# Substitutions in a nanobody against a Micavibrio SseB-domain protein

The starting design is a 112-residue nanobody (VHH) modelled against a largely helical patch of an SseB N-terminal domain-containing protein from Micavibrio aeruginosavorus. The structures and the effects of all substitutions come from computation, not from experiment.

Target sequence: MSTPDSDNANDNAPPLEELMMLAALDENATMAFYDALVGATVFVPGAVTGQTEDGPELELHVWQADDDSSFIPVFTSEALLEEATEGDPVPYLSFVMRDLLAAIDDAAITINPESDISLTLEPDEVQELLNAIIDDSEDDDDEE

Starting nanobody: EVQLVESGGGLVQAGGSLRLSCVASGIDIEHYLMAWYRQPPGNERDWVATILNDKTIYADSVKGRFTVSRDNAKNTLYLQMNSLEPEDTATYYCWDYENNIWGQGTLVTVSS

Predicted starting complex, target first:
Amino acid sequence: MSTPDSDNANDNAPPLEELMMLAALDENATMAFYDALVGATVFVPGAVTGQTEDGPELELHVWQADDDSSFIPVFTSEALLEEATEGDPVPYLSFVMRDLLAAIDDAAITINPESDISLTLEPDEVQELLNAIIDDSEDDDDEE
Amino acid sequence: EVQLVESGGGLVQAGGSLRLSCVASGIDIEHYLMAWYRQPPGNERDWVATILNDKTIYADSVKGRFTVSRDNAKNTLYLQMNSLEPEDTATYYCWDYENNIWGQGTLVTVSS
């Protein structure tokens, strides 16, 4: 017997930002937030600069934190991106988050920088989340 | 066996109130992310509210009218629905995120 797939369950779910807030307050919400995040469309300043045999070549913006560490800014809505860039028409790309995680290499990301609620994923956390996504998709055939 | 059983639905006039209950067995709801959803006739299931510990979040359409609470001693989740409108007519379900368990649902009909 198959489990219900995502197209037939939870078509209307809590906003991602609300789950992010719950996860910031209680680690018991962290997995629910990650599950919603990996399927969400996110917005990232940057542009496609070319095409390679392995896929498109991307140039993503990198921002600096106060401690000089670098991160890729990621936004859960176009409105938050526009707010953070003060309305300037900055080129940006949209991704399903799982595709973004697969496309970046050894970089931290910060979700909704400049917002009261933001979350930074360090490079090892990005890799751990990506590995969990891959393991899930490989094992779905035998789920009871 | 994990089970969620909803009750408290019925027919109510617009402006009225109902309280729904969701009794859990096989799990201790205190530590779980729990939610209420509803399915209006002929429509998809919509999110209503979520509770984790003492934090609650609500869909805009019910904010200020609906309140989620729980009684950990009775292992029961509640949905207090006030100022009901015909648009609130739906089958209401409770949901346990971690185990992906739904109840059977309880029908609420709001007449004008």

Numbering runs sequentially along each chain and follows no antibody scheme.

CDR2 supplies much of the contact. Its L52 lies against target D26, N28 and A29, N53 hydrogen-bonds to target D26, K55 rests on target L25, and I57 meets target E18 and L22. Framework W47 covers the target's A13–P14–P15 loop, and L33 in CDR1 touches target A29. In CDR3, Y97 lies against target M31 and A32 and hydrogen-bonds to the M31 backbone and to D35.

## Y32N/K55N

Set against the starting design, Y32N/K55N shows superior predicted binding. Position 32 in CDR1 has no persistent target contact as either residue. At 55 in CDR2, the shorter, neutral asparagine still rests on target L25, and elsewhere the binder's Y97 now also leans against target D35.

A neutral side chain may suit the neighbouring leucine better than a charged one, but neither substitution is tested alone. The mutant becomes the current lead.

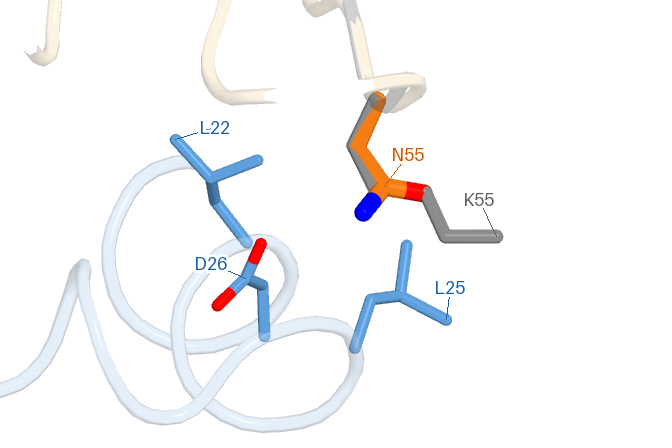
K55N near target L22, L25 and D26, with the old binder laid onto the new pose, the old side chain gray, the new one orange and target residues blue. The close-ups each come from a single predicted structure, whose polar contacts are dashed; the text follows the consensus of the predictions, so the two can differ.

## H31G/L52I

Relative to the current lead, H31G/L52I is predicted to bind better. Position 31 in CDR1 makes no lasting contact before or after, and I52 meets target D26, N28 and A29 just as leucine does.

The contacts therefore leave the gain unexplained. Glycine could free the CDR1 backbone, or β-branched isoleucine could steady CDR2. Both substitutions are carried forward.

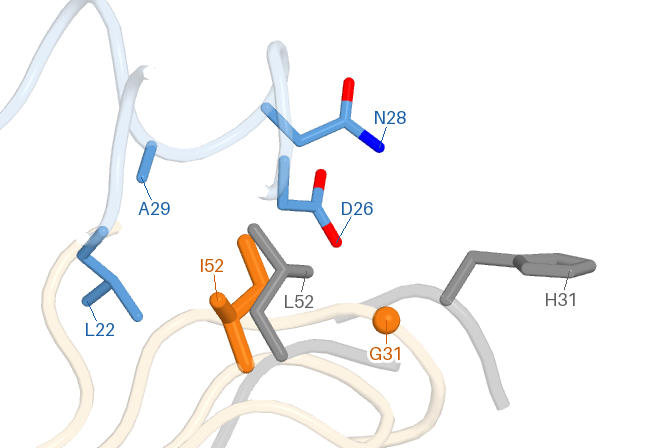
L52I and H31G with target L22, D26, N28 and A29.

## L33F/N55S

With L33F/N55S, the binder's predicted hold on the target is far looser. In the lead, L33 touches target A29 and N55 touches target L25, but the mutant has no reliable docked position from which to read new contacts.

A phenyl ring may be too bulky beside A29, or serine too short to reach L25. The lead is unchanged.

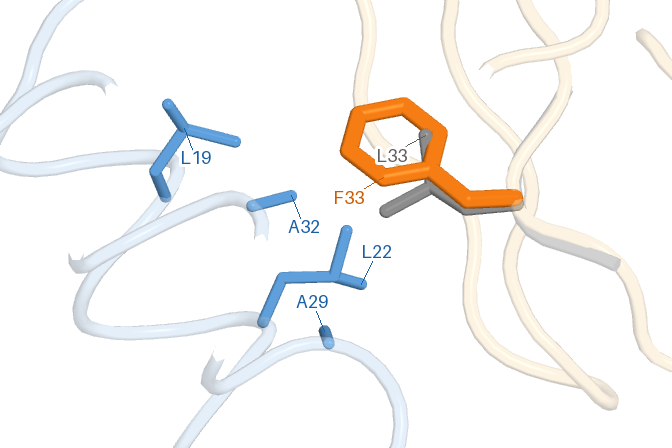
L33F laid onto the earlier design's pose, near target L19, L22, A29 and A32.

## L33I/N53G/T56K/Y97H

It seems from the model that L33I/N53G/T56K/Y97H binds much less strongly than the current lead. Its placement on the target is uncertain.

Glycine removes the side chain that presumably makes N53's hydrogen bond to target D26, and histidine is probably too short to reproduce Y97's bonds to target M31 and D35. Isoleucine also reshapes the contact with target A29, while lysine replaces a CDR2 threonine that only grazes target L22. The loss cannot be assigned to any one of them.

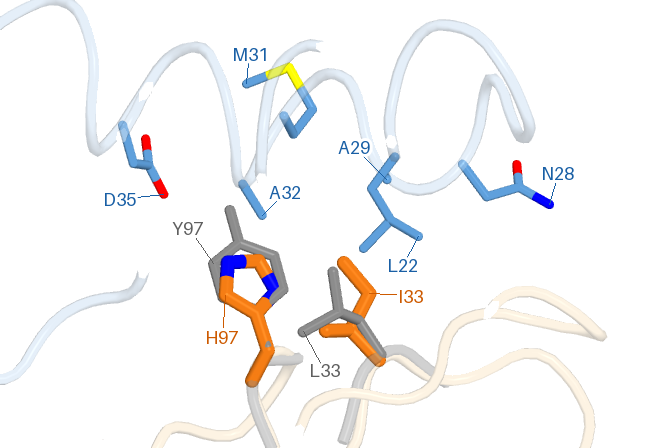
Y97H and L33I laid onto the earlier design's pose, near target A29, M31, A32 and D35.

## I52Y/Y97I

I52Y/Y97I is expected to impair binding severely, and no convincing complex emerges. Tyrosine puts a large ring where I52 fits against target D26, N28 and A29. Isoleucine at 97 remains hydrophobic but has no side-chain group that can hydrogen-bond to target M31 or D35. Crowding, lost polar contacts or both could be responsible.

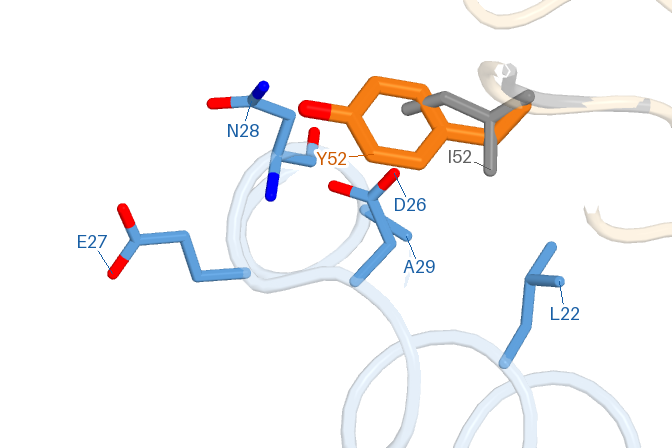
I52Y laid onto the earlier design's pose, near target L22, D26, N28 and A29.

## N55Y/Y97W

According to the prediction, N55Y/Y97W binds far worse than the current lead. The docking is too doubtful to interpret.

Tryptophan keeps position 97 aromatic, but it is wider than tyrosine and its hydrogen-bond donor sits elsewhere, so it may fit poorly by target M31, A32 and D35. Tyrosine at 55 also adds considerable bulk beside target L25.

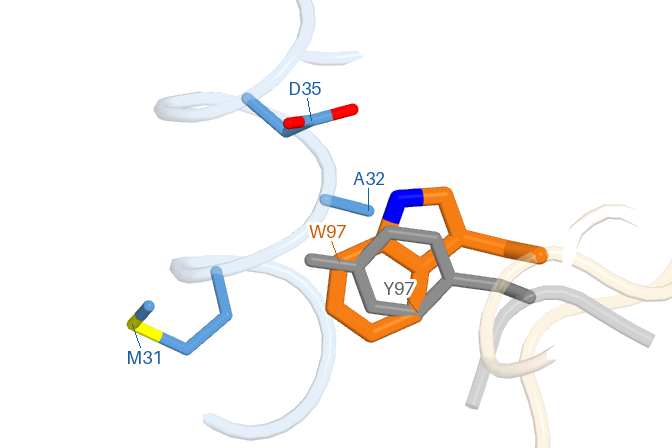
Y97W with target M31, A32 and D35.

## L33H/I57K

Set against the current lead, L33H/I57K has greatly inferior predicted binding. The model cannot place it with any certainty, even though Y97 is intact.

Both substitutions make an aliphatic contact polar: L33 against target A29, and I57 against target E18 and L22. Lysine might in principle pair with E18, but nothing here suggests that this repays the loss of hydrophobic cover.

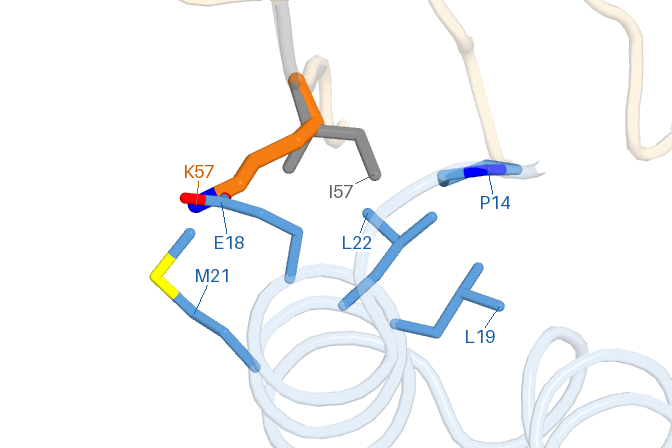
I57K laid onto the earlier design's pose, near target P14, E18, L19, M21 and L22.

## L33V/I52D/N55D/Y97L

Relative to the current lead, L33V/I52D/N55D/Y97L is predicted to bind much worse, and it finds no dependable binding mode. Valine shortens the side chain touching target A29, and leucine lacks the hydroxyl of Y97.

The aspartates bring negative charge to positions that contact target D26 and L25. Repulsion from D26 is plausible, though it is only one of several possible costs.

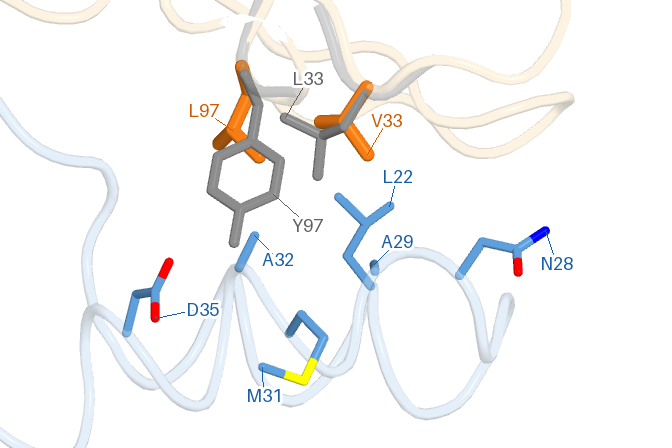
Y97L and L33V laid onto the earlier design's pose, near target A29, M31, A32 and D35.

## L33K/Y97E

L33K/Y97E leaves the binder with a far looser predicted hold and no well-defined position on the target. If the lead's arrangement were kept, lysine would sit against nonpolar target A29, and glutamate would face target D35 in place of a hydrogen-bond donor. Both look like poor surroundings for those charges.

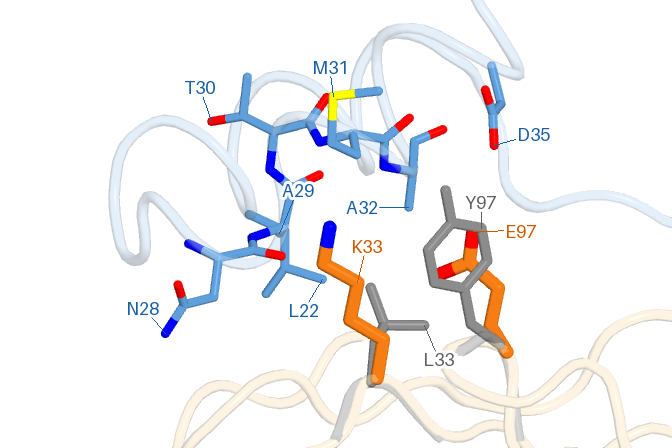
Y97E and L33K laid onto the earlier design's pose, near target A29, M31, A32 and D35.

## L33F/I52Q/I57K/Y97W

L33F/I52Q/I57K/Y97W seems, by computation, to bind far less strongly than the current lead. How it would dock is unresolved.

Larger rings replace the side chains meeting target A29 and A32, while polar residues replace the CDR2 isoleucines beside target D26 and L22. L33F, I57K and Y97W recur here with different partners, which adds to the suspicion without isolating any of them.

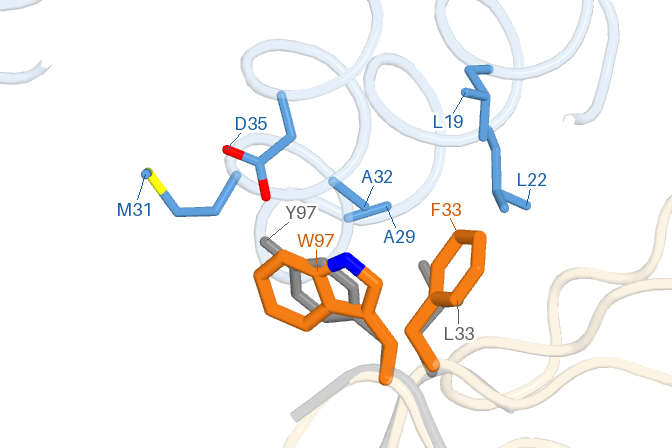
Y97W and L33F laid onto the earlier design's pose, near target L22, A29, M31, A32 and D35.

## N53Q/T56E/I57V/Y97K

N53Q/T56E/I57V/Y97K is expected to impair binding heavily, and its modelled interface is unreliable. Glutamine lengthens the residue bonded to target D26, valine trims the one against target E18 and L22, and glutamate adds charge at peripheral position 56.

Lysine at 97 could complement target D35, but it gives up the flat ring that lies on target A32. Opposite charge is apparently not enough to rescue this combination.

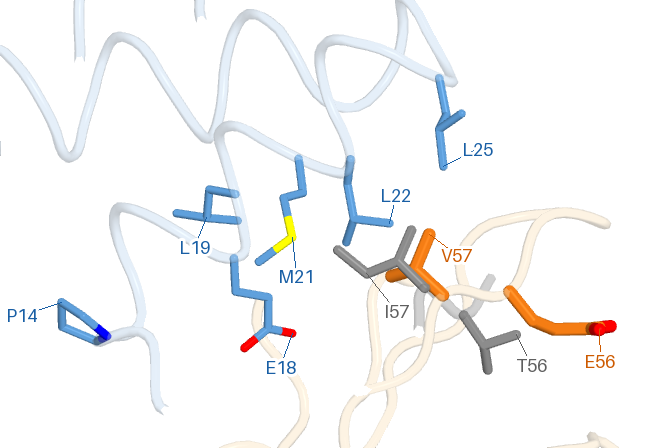
I57V and T56E with target E18, L19, M21, L22 and L25.

## T50D/Y97T

According to the prediction, T50D/Y97T binds worse than the current lead. T50 in CDR2 sits against target L22, whereas aspartate only brushes target P14, L19 and L22. T97 keeps none of the tyrosine's contacts with target M31, A32 and D35, and the binder's L33 loses touch with target A29.

A carboxylate probably suits that nonpolar patch poorly, and threonine appears too short to replace tyrosine. The mutant still docks, however, so losing Y97 need not by itself explain the larger drops above. The lead stays as it is.

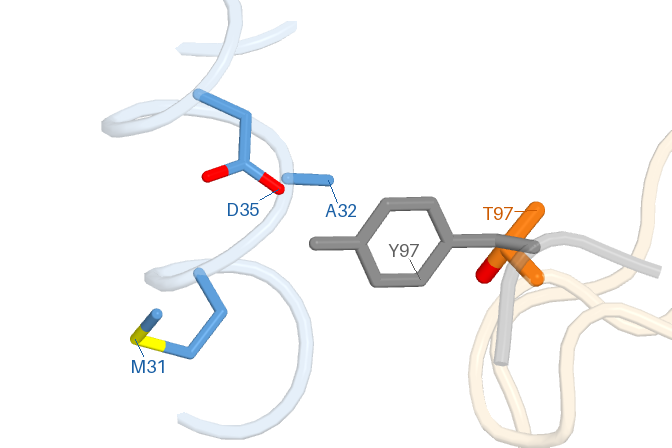
Y97T with target M31, A32 and D35.

## I52R/Y97W

Compared with the current lead, I52R/Y97W is computed to be far inferior, with no credible bound arrangement. Arginine might pair with target D26, but it is much longer than the isoleucine that fits there. Tryptophan again alters the shape and donor position facing target M31 and D35, and the two effects cannot be separated.

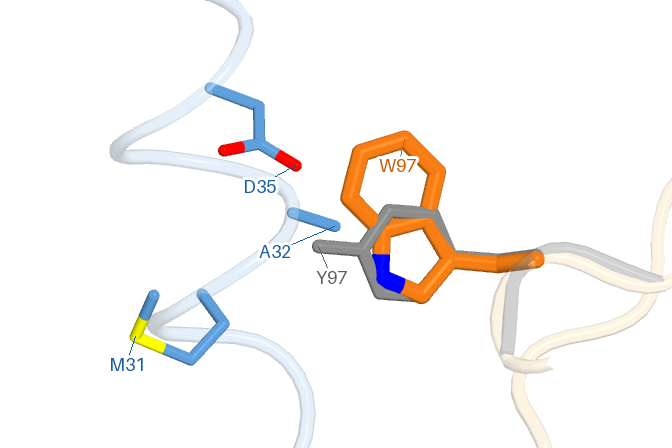
Y97W laid onto the earlier design's pose, near target M31, A32 and D35.

## I52V/D54E/T56A/N99E

Relative to the current lead, I52V/D54E/T56A/N99E is predicted to bind better. V52 keeps target D26 and N28 and exchanges A29 for L22. A56 skims target L22 as threonine does, while positions 54 in CDR2 and 99 in CDR3 have no stable contact before or after. The backbone of the binder's G31 gains a hydrogen bond to target N28.

The smaller valine may let the loops settle differently and bring CDR1 within reach of N28, although the credit belongs to the set. All four substitutions enter the current lead.

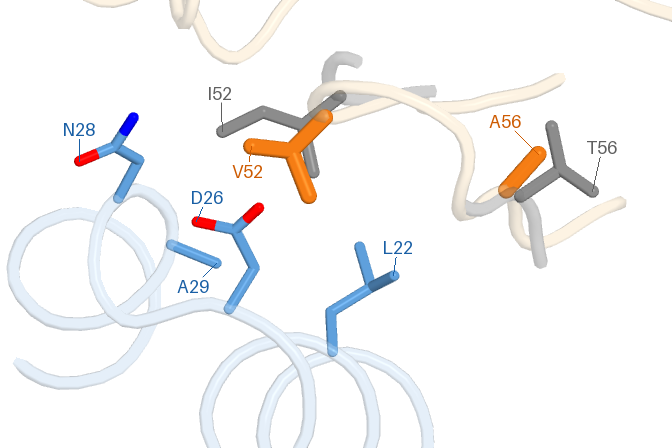
I52V and T56A with target L22, D26, N28 and A29.

## L33S/I57D

With L33S/I57D, the predicted hold is much looser, and the model settles on no trustworthy orientation. Serine removes most of the hydrophobic surface that meets target A29. Aspartate strips the nonpolar cover from target L22 and would put a like charge beside target E18. Either could be costly, and the mutant is not kept.

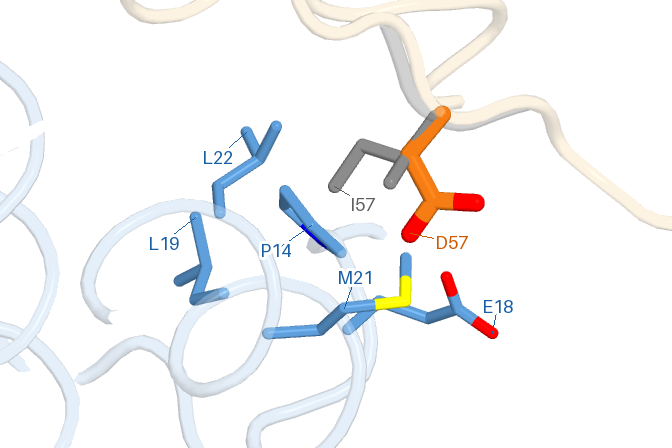
I57D laid onto the earlier design's pose, near target P14, E18, L19, M21 and L22.

## The best design and what the target wants

The best design is the start with H31G/Y32N/L52V/D54E/K55N/T56A/N99E. Its predicted binding is far better than the start's, and its interface is modelled with confidence.

Final nanobody: EVQLVESGGGLVQAGGSLRLSCVASGIDIEGNLMAWYRQPPGNERDWVATIVNENAIYADSVKGRFTVSRDNAKNTLYLQMNSLEPEDTATYYCWDYEENIWGQGTLVTVSS

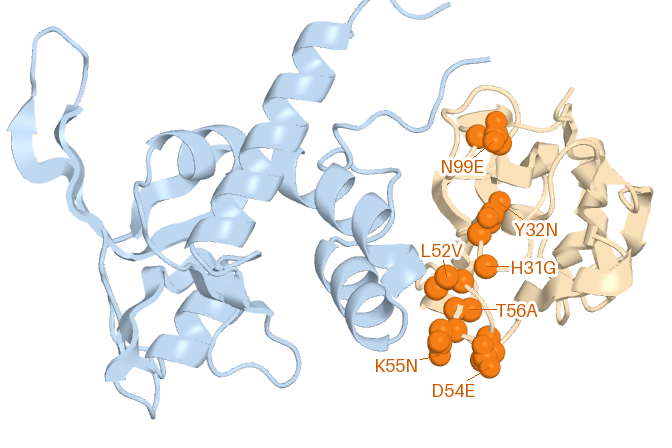
The whole final complex, with the target pale blue, the binder pale orange and side chains that differ from the start as orange spheres.

The predictions favor hydrophobic contacts at binder L33 against target A29, I57 against target E18 and L22, and W47 over the target's A13–P15 loop, though W47 is never varied. They also favor Y97, whose ring lies along target M31, A32 and D35 and which hydrogen-bonds to M31 and D35. Every mutant altering 33, 57 or 97 is predicted to bind worse, always with other substitutions present.

Around target L25, D26 and N28, the favored combination is a compact aliphatic residue at binder 52, asparagines at 53 and 55, and a backbone hydrogen bond from G31. Neutral T50 is retained against target L22. Binder positions 31, 32, 54, 56 and 99 accept the substitutions that the best design carries.

The predictions argue against bulky or polar residues at binder 52, charges at 33, 50, 57 or 97, and giving up a close-fitting hydrophobic side chain for a possible salt bridge to this acidic target.